# Design review: a minibinder for human cerebral dopamine neurotrophic factor

The starting design was a 69-residue minibinder that laid its first and third helices against the target, human cerebral dopamine neurotrophic factor.

Target sequence: QGQEAGGRPGADCEVCKEFLNRFYKSLIDRGVNFSLDTIEKELISFCLDTKGKENRLCYYLGATKDAATKILSEVTRPMSVHMPAMKICEKLKKLDSQICELKYEKTLDLASVDLRKMRVAELKQILHSWGEECRACAEKTDYVNLIQELAPKYAATHPKTEL

Starting binder: NILQILRQMRNRGFDRYDELRDKYGARSLTEVLEKLEAAGGESSPDYREARELLAMLEILQIMIQALMQ

A model of the two together, with the target as the first chain:
């Protein structure tokens, strides 16, 4: 059931919830023994390749080499009894509220959005984030077409529509 | 308040932490330091900044955690 359902933008604890859900799913998918030692080693390993806000979360948890303090047990203990990520994050919020204030950058994932359903203001914001402007756009479809044309240059994934 | 100020400093520090890590393709500032040392770059501004930032983030993290208790 490992969909990305818990990672909605703007939600409280969005980075924490998305990260811990993905981490938990990786443990389940690989059939890992849910002992405290194993979960801790897996968390540290999982954190090695993180970037941006997820790496910052890993630092706050003490799962990075540079981390000064360690609260790894506040993740591993509840996870060993399969506590949902949302509840773990609510508990972590009490220890350091900035854990739940982490938000992903508003980076466009064209594989997961339908540009035609977005507002013109949001479409303009996408272009602005790329440093682009549509001087000839008169209608929403003009913005959609331009974004789709520029997507191979700026987007993290290929767009679902080529038109 | 002091806790809010420390959190702001930590956030600004992490913004720069991320930039330095990305610049050197590293997993941590410790690795940035190691890469610069291997290249003979101990006198570079980035090397000094990475050392100072690592120390500052360590102090900020300890202080913030202590004040949260």
């Amino acid at each position: 059931q490992g969909q990305e359902a818990g990672g909605r933008p703007g939600a409280d604890c969005e980075v924490c919830k998305e990260f811990l859900n993905r981490f938990y799913k990786s443990l389940i998918d690989r059939g890992v023994n849910f002992s405290l030692d194993t979960i801790e080693k897996e968390l540290i390993s999982f954190c090695l390749d993180t970037k941006g806000k997820e790496n910052r979360l890993c630092y706050y948890l003490g799962a990075t080499k540079d981390a000064a303090t360690k609260i790894l047990s506040e993740v591993t203990r509840p996870m060993s009894v399969h506590m949902p990520a949302m509840k773990i994050c609510e508990k972590l919020k009490k220890l350091d509220s900035q854990i739940c204030e982490l938000k992903y950058e508003k980076t466009l994932d064209l594989a997961s959005v339908d540009l035609r359903k977005m507002r013109v203001a949001e479409l303009k914001q996408i272009l602005h984030s790329w440093g682009e402007e549509c001087r000839a756009c008169a209608e929403k479809t003009d913005y959609v077409n331009l974004i789709q044309e520029l997507a191979p240059k700026y987007a993290a994934t290929h767009p679902k529509t080529e038109l | 308040n002091i806790l809010q100020i420390l959190r702001q400093m930590r956030n600004r520090g992490f913004d720069r932490y991320d930039e330095l890590r990305d610049k050197y393709g590293a997993r941590s500032l410790t690795e940035v330091l190691e890469k610069l040392e291997a290249a003979g770059g101990e006198s570079s501004p980035d090397y000094r900044e990475a050392r100072e930032l690592l120390a500052m983030l360590e102090i900020l993290q300890i202080m913030i955690q202590a004040l949260m208790q």

Every structure and outcome described here came from a model's prediction, not from an experiment.

On the binder's first helix, Phe14 rested against target Arg56, Tyr59 and Tyr60. Salt bridges flanked it, running from binder Arg10 to target Asp96 and from binder Asp15 and Asp18 to target Arg56. The start of the second helix met target Asp66, while the third helix ran past target Ala68 and Thr69 toward Leu95.

Each trial mutated the best design so far and was compared with it.

## Trial 1

Changing aspartate 15 to glutamate and glutamine 61 to serine was likely a wash for predicted binding. On the first helix, position 15 lost its salt bridge to target Arg56. On the third, serine gave up a hydrogen bond to target Thr69 and only grazed Tyr59 and Ala68. A new hydrogen bond from binder Gln65 to target Asp96 may have compensated. Neither mutation was kept.

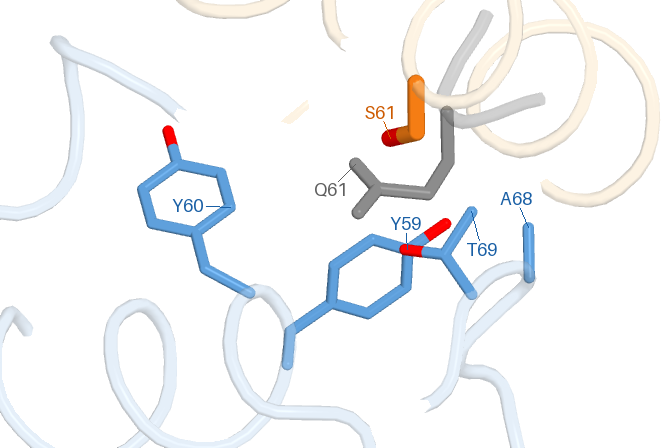
Glutamine 61 to serine, with the old side chain gray, the new one orange, and target Tyr59, Tyr60, Ala68 and Thr69 blue. Only one of the repeated predictions is pictured each time, with dashes for its possible hydrogen bonds; some don't hold up in repeat predictions, and the text doesn't count them.

## Trial 2

With glutamine 61 to threonine, predicted affinity improved. Threonine also gave up the bond to target Thr69, but stayed packed against Tyr59 and Ala68, and binder Gln65 again bonded to target Asp96. Threonine's methyl group probably suited this partly nonpolar patch. The mutation was carried forward.

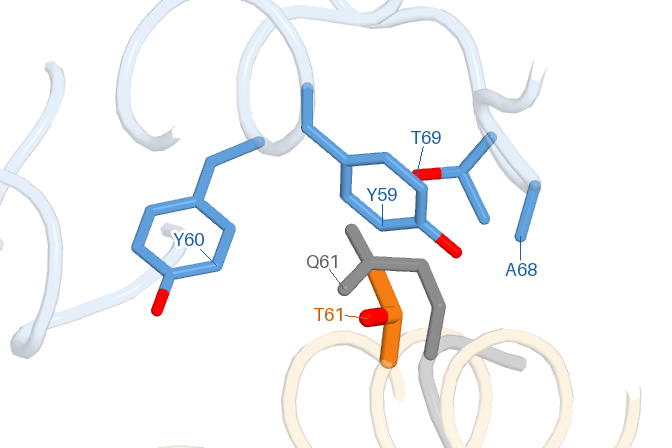
Glutamine 61 to threonine, beside target Tyr59, Tyr60, Ala68 and Thr69.

## Trial 3

There was reason to expect that arginine 7 to glutamine made binding stronger. Both versions of this first-helix residue hydrogen-bonded to target Ser97 and Gln98, so the contacts did not explain the gain. A shorter, neutral side chain may have been less costly to hold in place. Gln7 was retained.

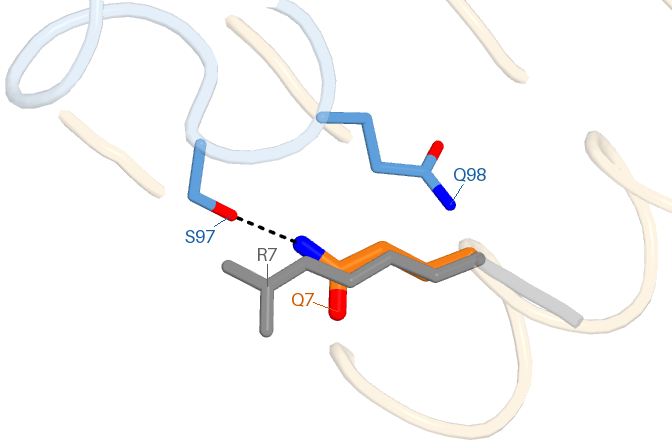
Arginine 7 to glutamine, near target Ser97 and Gln98.

## Trial 4

Mutating glutamine 65 to serine and methionine 68 to aspartate, both on the third helix, was a predicted setback. Serine lost glutamine's hydrogen bonds to target Tyr60, Thr69 and Asp96. Methionine had lain against target Lys94, Leu95 and Ser97; aspartate bonded to Ser97 but brought a negative charge close to Asp96. Either the lost bonds or the repulsion could have been responsible, and both mutations were dropped.

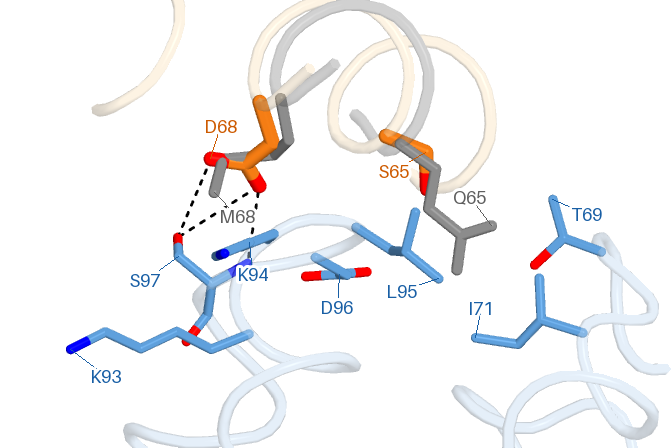
Glutamine 65 to serine and methionine 68 to aspartate, with target Thr69, Leu95, Asp96 and Ser97.

## Trial 5

After threonine 61 to leucine, computed affinity was maintained. Leucine still touched target Tyr59 and Ala68 and also reached Tyr60, Ala67 and Thr69. The wider contact brought no evident benefit, suggesting that a little nonpolar surface was enough here. Thr61 stayed.

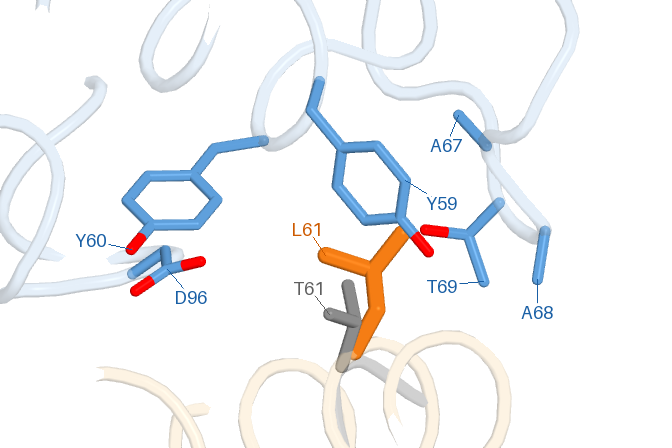
Threonine 61 to leucine, among target Tyr59, Tyr60, Ala67, Ala68 and Thr69.

## Trial 6

Methionine 68 to tyrosine was expected to make binding weaker. Tyrosine preserved the packing against target Lys94, Leu95 and Ser97, reached Asp96 and hydrogen-bonded to Ser97. One possible reading is that the added contacts did not repay the cost of drawing a polar hydroxyl out of water. Met68 stayed.

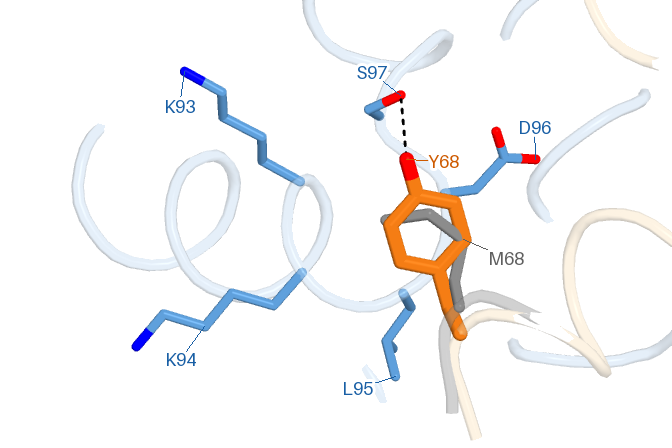
Methionine 68 to tyrosine, beside target Lys93 through Ser97.

## Trial 7

Isoleucine 5 to alanine with asparagine 11 to threonine, both on the first helix, likely made no difference to modelled binding. Position 5 had no lasting contact with the target in either form, and threonine reproduced asparagine's hydrogen bond to target Gln98. Elsewhere, binder Arg21 gained hydrogen bonds while binder Arg27 lost its salt bridge to target Asp49. The pair was not kept.

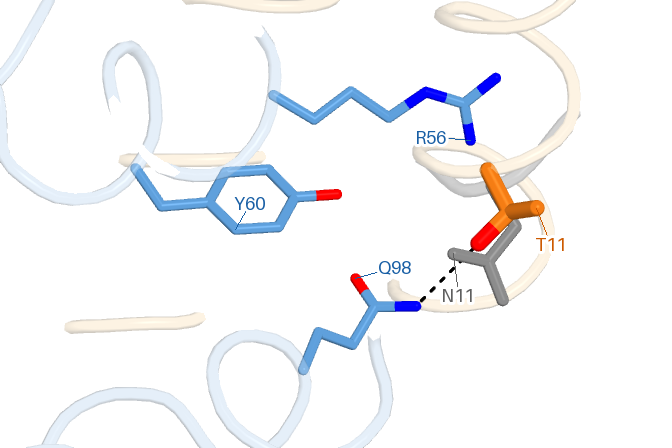
Asparagine 11 to threonine, with target Arg56, Tyr60 and Gln98.

## Trial 8

With leucine 57 to tyrosine, predicted affinity worsened. This third-helix leucine had only brushed target Tyr59, whereas the new ring packed against it. However, binder Phe14 lost contact with target Tyr59 and Tyr60, and binder Asp15 lost its salt bridge to target Arg56. The larger residue seemed to disturb the neighboring first helix, and it was discarded.

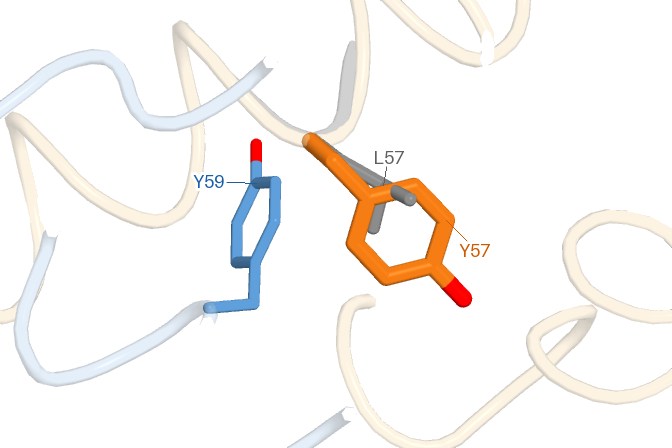
Leucine 57 to tyrosine, next to target Tyr59.

## Trial 9

There was reason to expect that leucine 57 to tyrosine, isoleucine 64 to glutamine and glutamine 65 to serine together made binding far weaker. The binder could not be placed reliably, so its new contacts were unknown. The disturbance seen with Tyr57 may have compounded the loss of binder Gln65's hydrogen bonds. Binder Ile64 had only skirted target Asp96 and Gln98, and its share was unclear. None of these third-helix mutations was kept.

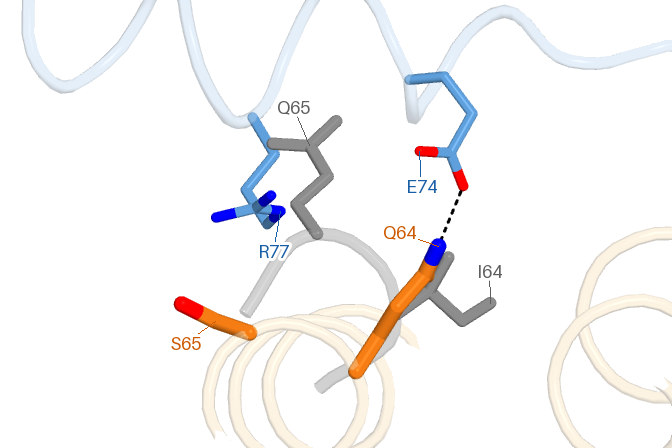
Glutamine 65 to serine and isoleucine 64 to glutamine, with the old binder laid onto the new pose and target Glu74 and Arg77 drawn.

## Trial 10

Combining glutamine 7 to tyrosine, threonine 30 to serine and threonine 61 to glutamine was likely a step back in predicted binding. Tyr7 lost a backbone hydrogen bond with target Gln98, and Ser30, on the second helix, no longer leaned on target Lys65. Gln61 recovered its bond to target Thr69 but reversed the favorable mutation of trial 2. Several bonds to target Asp66 also disappeared. The effects could not be separated, and the set was dropped.

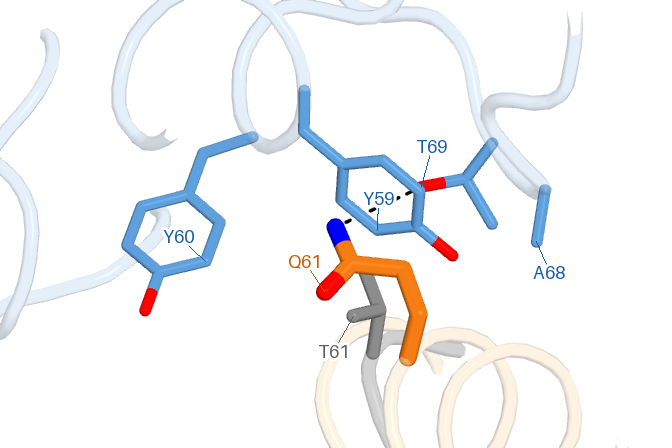
Threonine 61 to glutamine, beside target Tyr59, Tyr60, Ala68 and Thr69.

## Trial 11

Following serine 28 to glutamine, modelled affinity held steady. In the loop before the second helix, serine had scarcely met target Asp66. Glutamine packed against it and bonded to the backbone of target Lys65, but binder Thr30 lost its hydrogen bonds to target Asp66. This looked like an even trade, and Ser28 stayed.

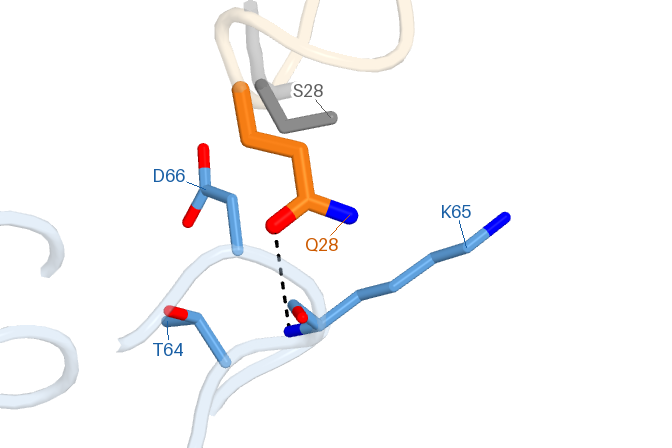
Serine 28 to glutamine, near target Thr64, Lys65 and Asp66.

## Trial 12

Arginine 21 to methionine, glycine 41 to methionine and leucine 57 to isoleucine were together expected to make binding slightly weaker. On the first helix, Met21 gave up most of arginine's contact with target Asn55. Ile57 settled against target Tyr59, while loop position 41 remained off the interface. No single cause stood out, and none was retained.

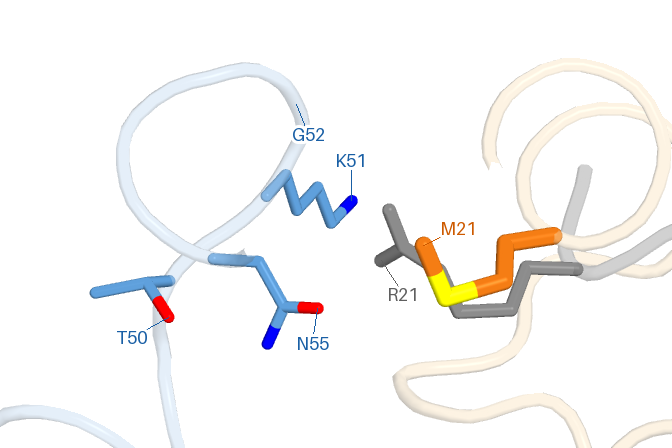
Arginine 21 to methionine, with target Thr50, Lys51, Gly52 and Asn55.

## Trial 13

Methionine 68 to phenylalanine was predicted to be a wash. The ring kept methionine's contacts with target Lys94, Leu95 and Ser97 and added Asp96, just as tyrosine had. Since the two rings differ by one hydroxyl, that group was a likelier cause of tyrosine's setback than bulk. Met68 remained.

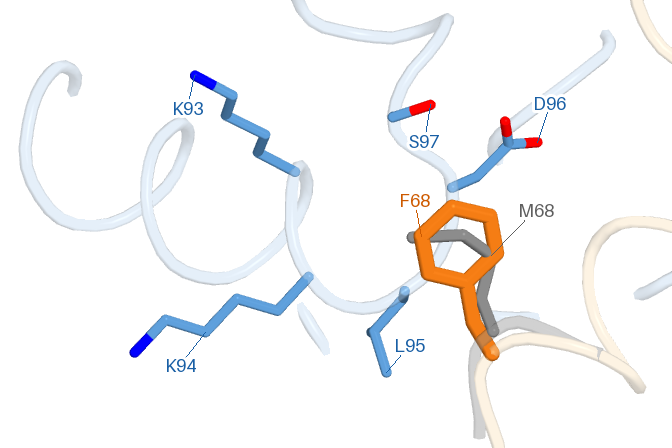
Methionine 68 to phenylalanine, beside target Lys93 through Ser97.

## Trial 14

With isoleucine 62 to histidine, computed affinity was about the same. Histidine preserved this third-helix position's packing against target Ala68 and Thr69 and bonded to the Ala68 backbone. Binder Gln65 meanwhile lost its bond to the backbone of target Tyr60, perhaps cancelling the gain. The mutation was set aside.

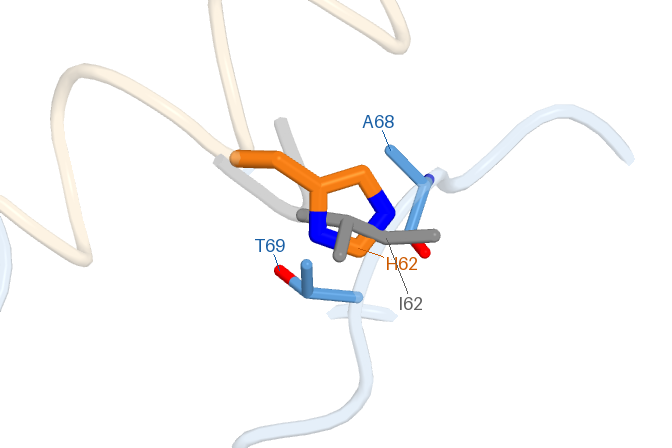
Isoleucine 62 to histidine, next to target Ala68 and Thr69.

## Trial 15

There was reason to expect that arginine 10 to leucine, serine 28 to lysine and glutamate 58 to phenylalanine made binding far weaker. No trustworthy arrangement of the complex emerged. Binder Arg10 had tied together target Tyr60, Asp96 and Gln98, and leucine could supply neither its salt bridge nor its hydrogen bond. That was a plausible cause, but the mutations at 28 and 58, formerly beside target Asp66 and Ala68, could also have contributed. All were discarded.

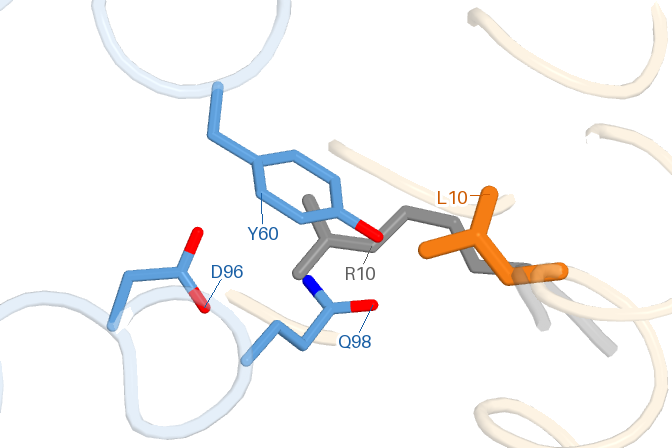
Arginine 10 to leucine, with target Tyr60, Asp96 and Gln98.

## Trial 16

Tyrosine 17 to arginine was likely a slight improvement in predicted binding. This first-helix position exchanged a hydrogen bond to target Asp66 for one to target Asn55, and binder Arg21 also bonded to that asparagine. A flexible, positively charged donor may have suited this polar edge of the site. Arg17 was carried forward.

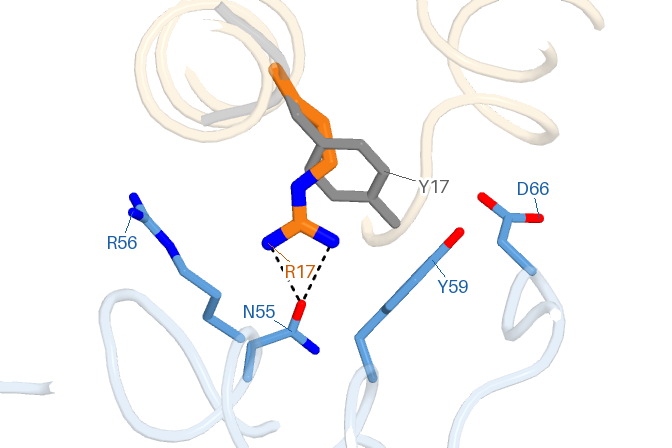
Tyrosine 17 to arginine, among target Asn55, Arg56, Tyr59 and Asp66.

## Trial 17

After phenylalanine 14 to isoleucine, modelled affinity fell. Isoleucine still touched target Arg56, Tyr59 and Tyr60, but binder Thr61 came away from target Tyr59, and binder Ile62 from target Ala68. The flat aromatic ring probably helped seat both helices in a way the smaller, branched side chain could not. Phe14 stayed.

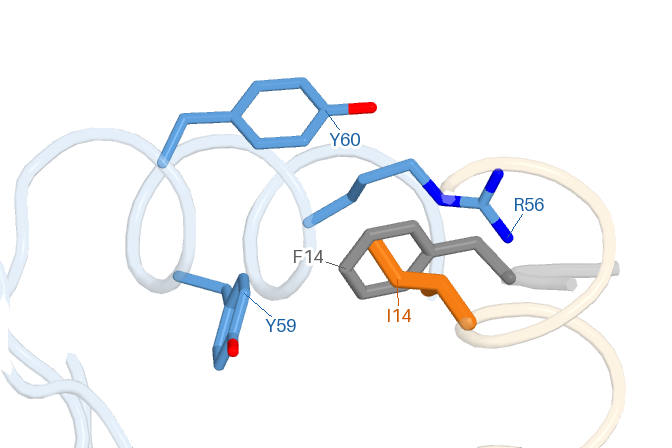
Phenylalanine 14 to isoleucine, beside target Arg56, Tyr59 and Tyr60.

## Trial 18

Asparagine 11 to threonine with arginine 21 to leucine was expected to make binding stronger. Thr11 preserved the hydrogen bond to target Gln98, while Leu21 lost arginine's bond to target Asn55 and left the interface, so the contacts offered no explanation. Thr11 had been part of a neutral pair in trial 7, which hinted at Leu21, but neither was tested alone. Both were kept.

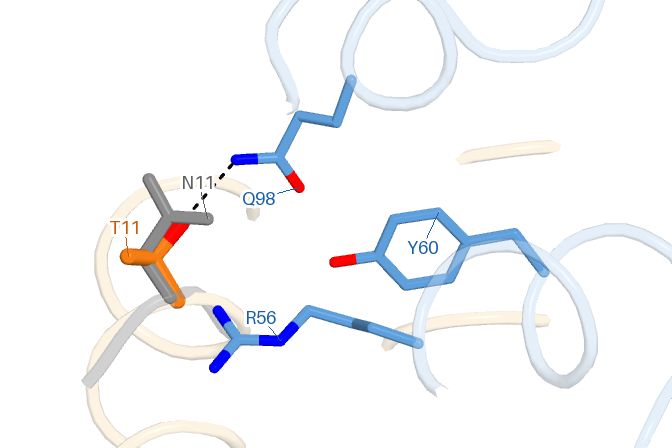
Asparagine 11 to threonine, near target Arg56, Tyr60 and Gln98.

## Trial 19

Together, aspartate 18 to glutamate, glutamate 58 to alanine and glutamine 65 to leucine were likely a slight gain in computed binding. The longer Glu18 kept the salt bridge to target Arg56 and reached Gly52. Ala58 largely withdrew from target Tyr59 and Ala68, and Leu65 replaced glutamine's hydrogen bonds with packing against target Thr69 and Asp96. Binder Arg17 gained a salt bridge to target Asp66 and contact with Tyr59, although binder Arg27, Thr30 and Thr61 each lost an interaction. No mutation could be credited alone, and all three were retained.

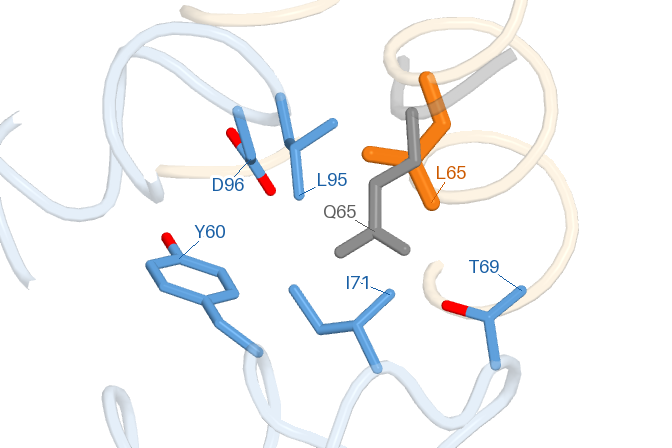
Glutamine 65 to leucine, with target Tyr60, Thr69, Ile71, Leu95 and Asp96.

## The resulting design

The best design overall came from trial 19. It carried Gln7, Thr11, Arg17, Glu18, Leu21, Ala58, Thr61 and Leu65, had a confidently modelled interface, and was predicted to bind far better than the start.

Final binder: NILQILQQMRTRGFDRREELLDKYGARSLTEVLEKLEAAGGESSPDYREARELLAMLAILTIMILALMQ

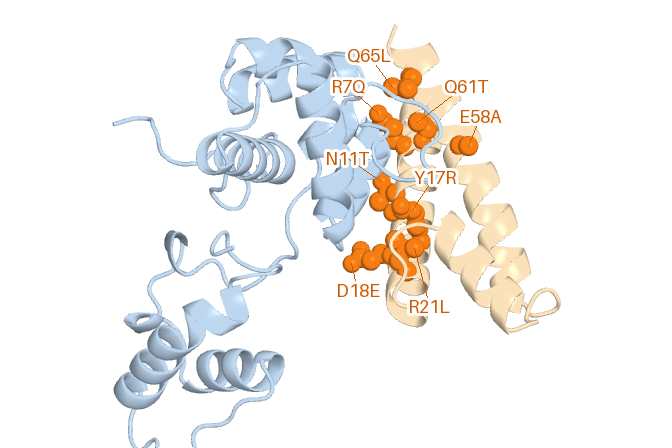
The whole final complex, with the target pale blue, the binder pale orange and side chains that differ from the start as orange spheres.

## What this target wants from a binder

The predictions favored a first helix with an aromatic ring at position 14, set against target Arg56, Tyr59 and Tyr60 and surrounded by complementary charges. These were arginine at 10 for target Asp96, acidic residues at 15 and 18 for target Arg56, and arginine at 17 for target Asn55 and Asp66. Neutral hydrogen-bonding residues at 7 and 11 suited target Ser97 and Gln98, while binder positions 28, 29 and 54 lay against target Asp66.

On the third helix, the predictions favored modest nonpolar contact: threonine or leucine at 61, and methionine or phenylalanine at 68, beside target Leu95. Leucines at 65 and at first-helix position 21 were supported only in combination with other mutations.

They disfavored tyrosine at 57 or 68 and isoleucine at 14. Combined mutations also cautioned against removing Arg10, shortening position 65 to serine, or placing an acid beside target Asp96. Extra contacts alone were a poor guide to predicted affinity, especially when they came at the expense of the packing around binder Phe14.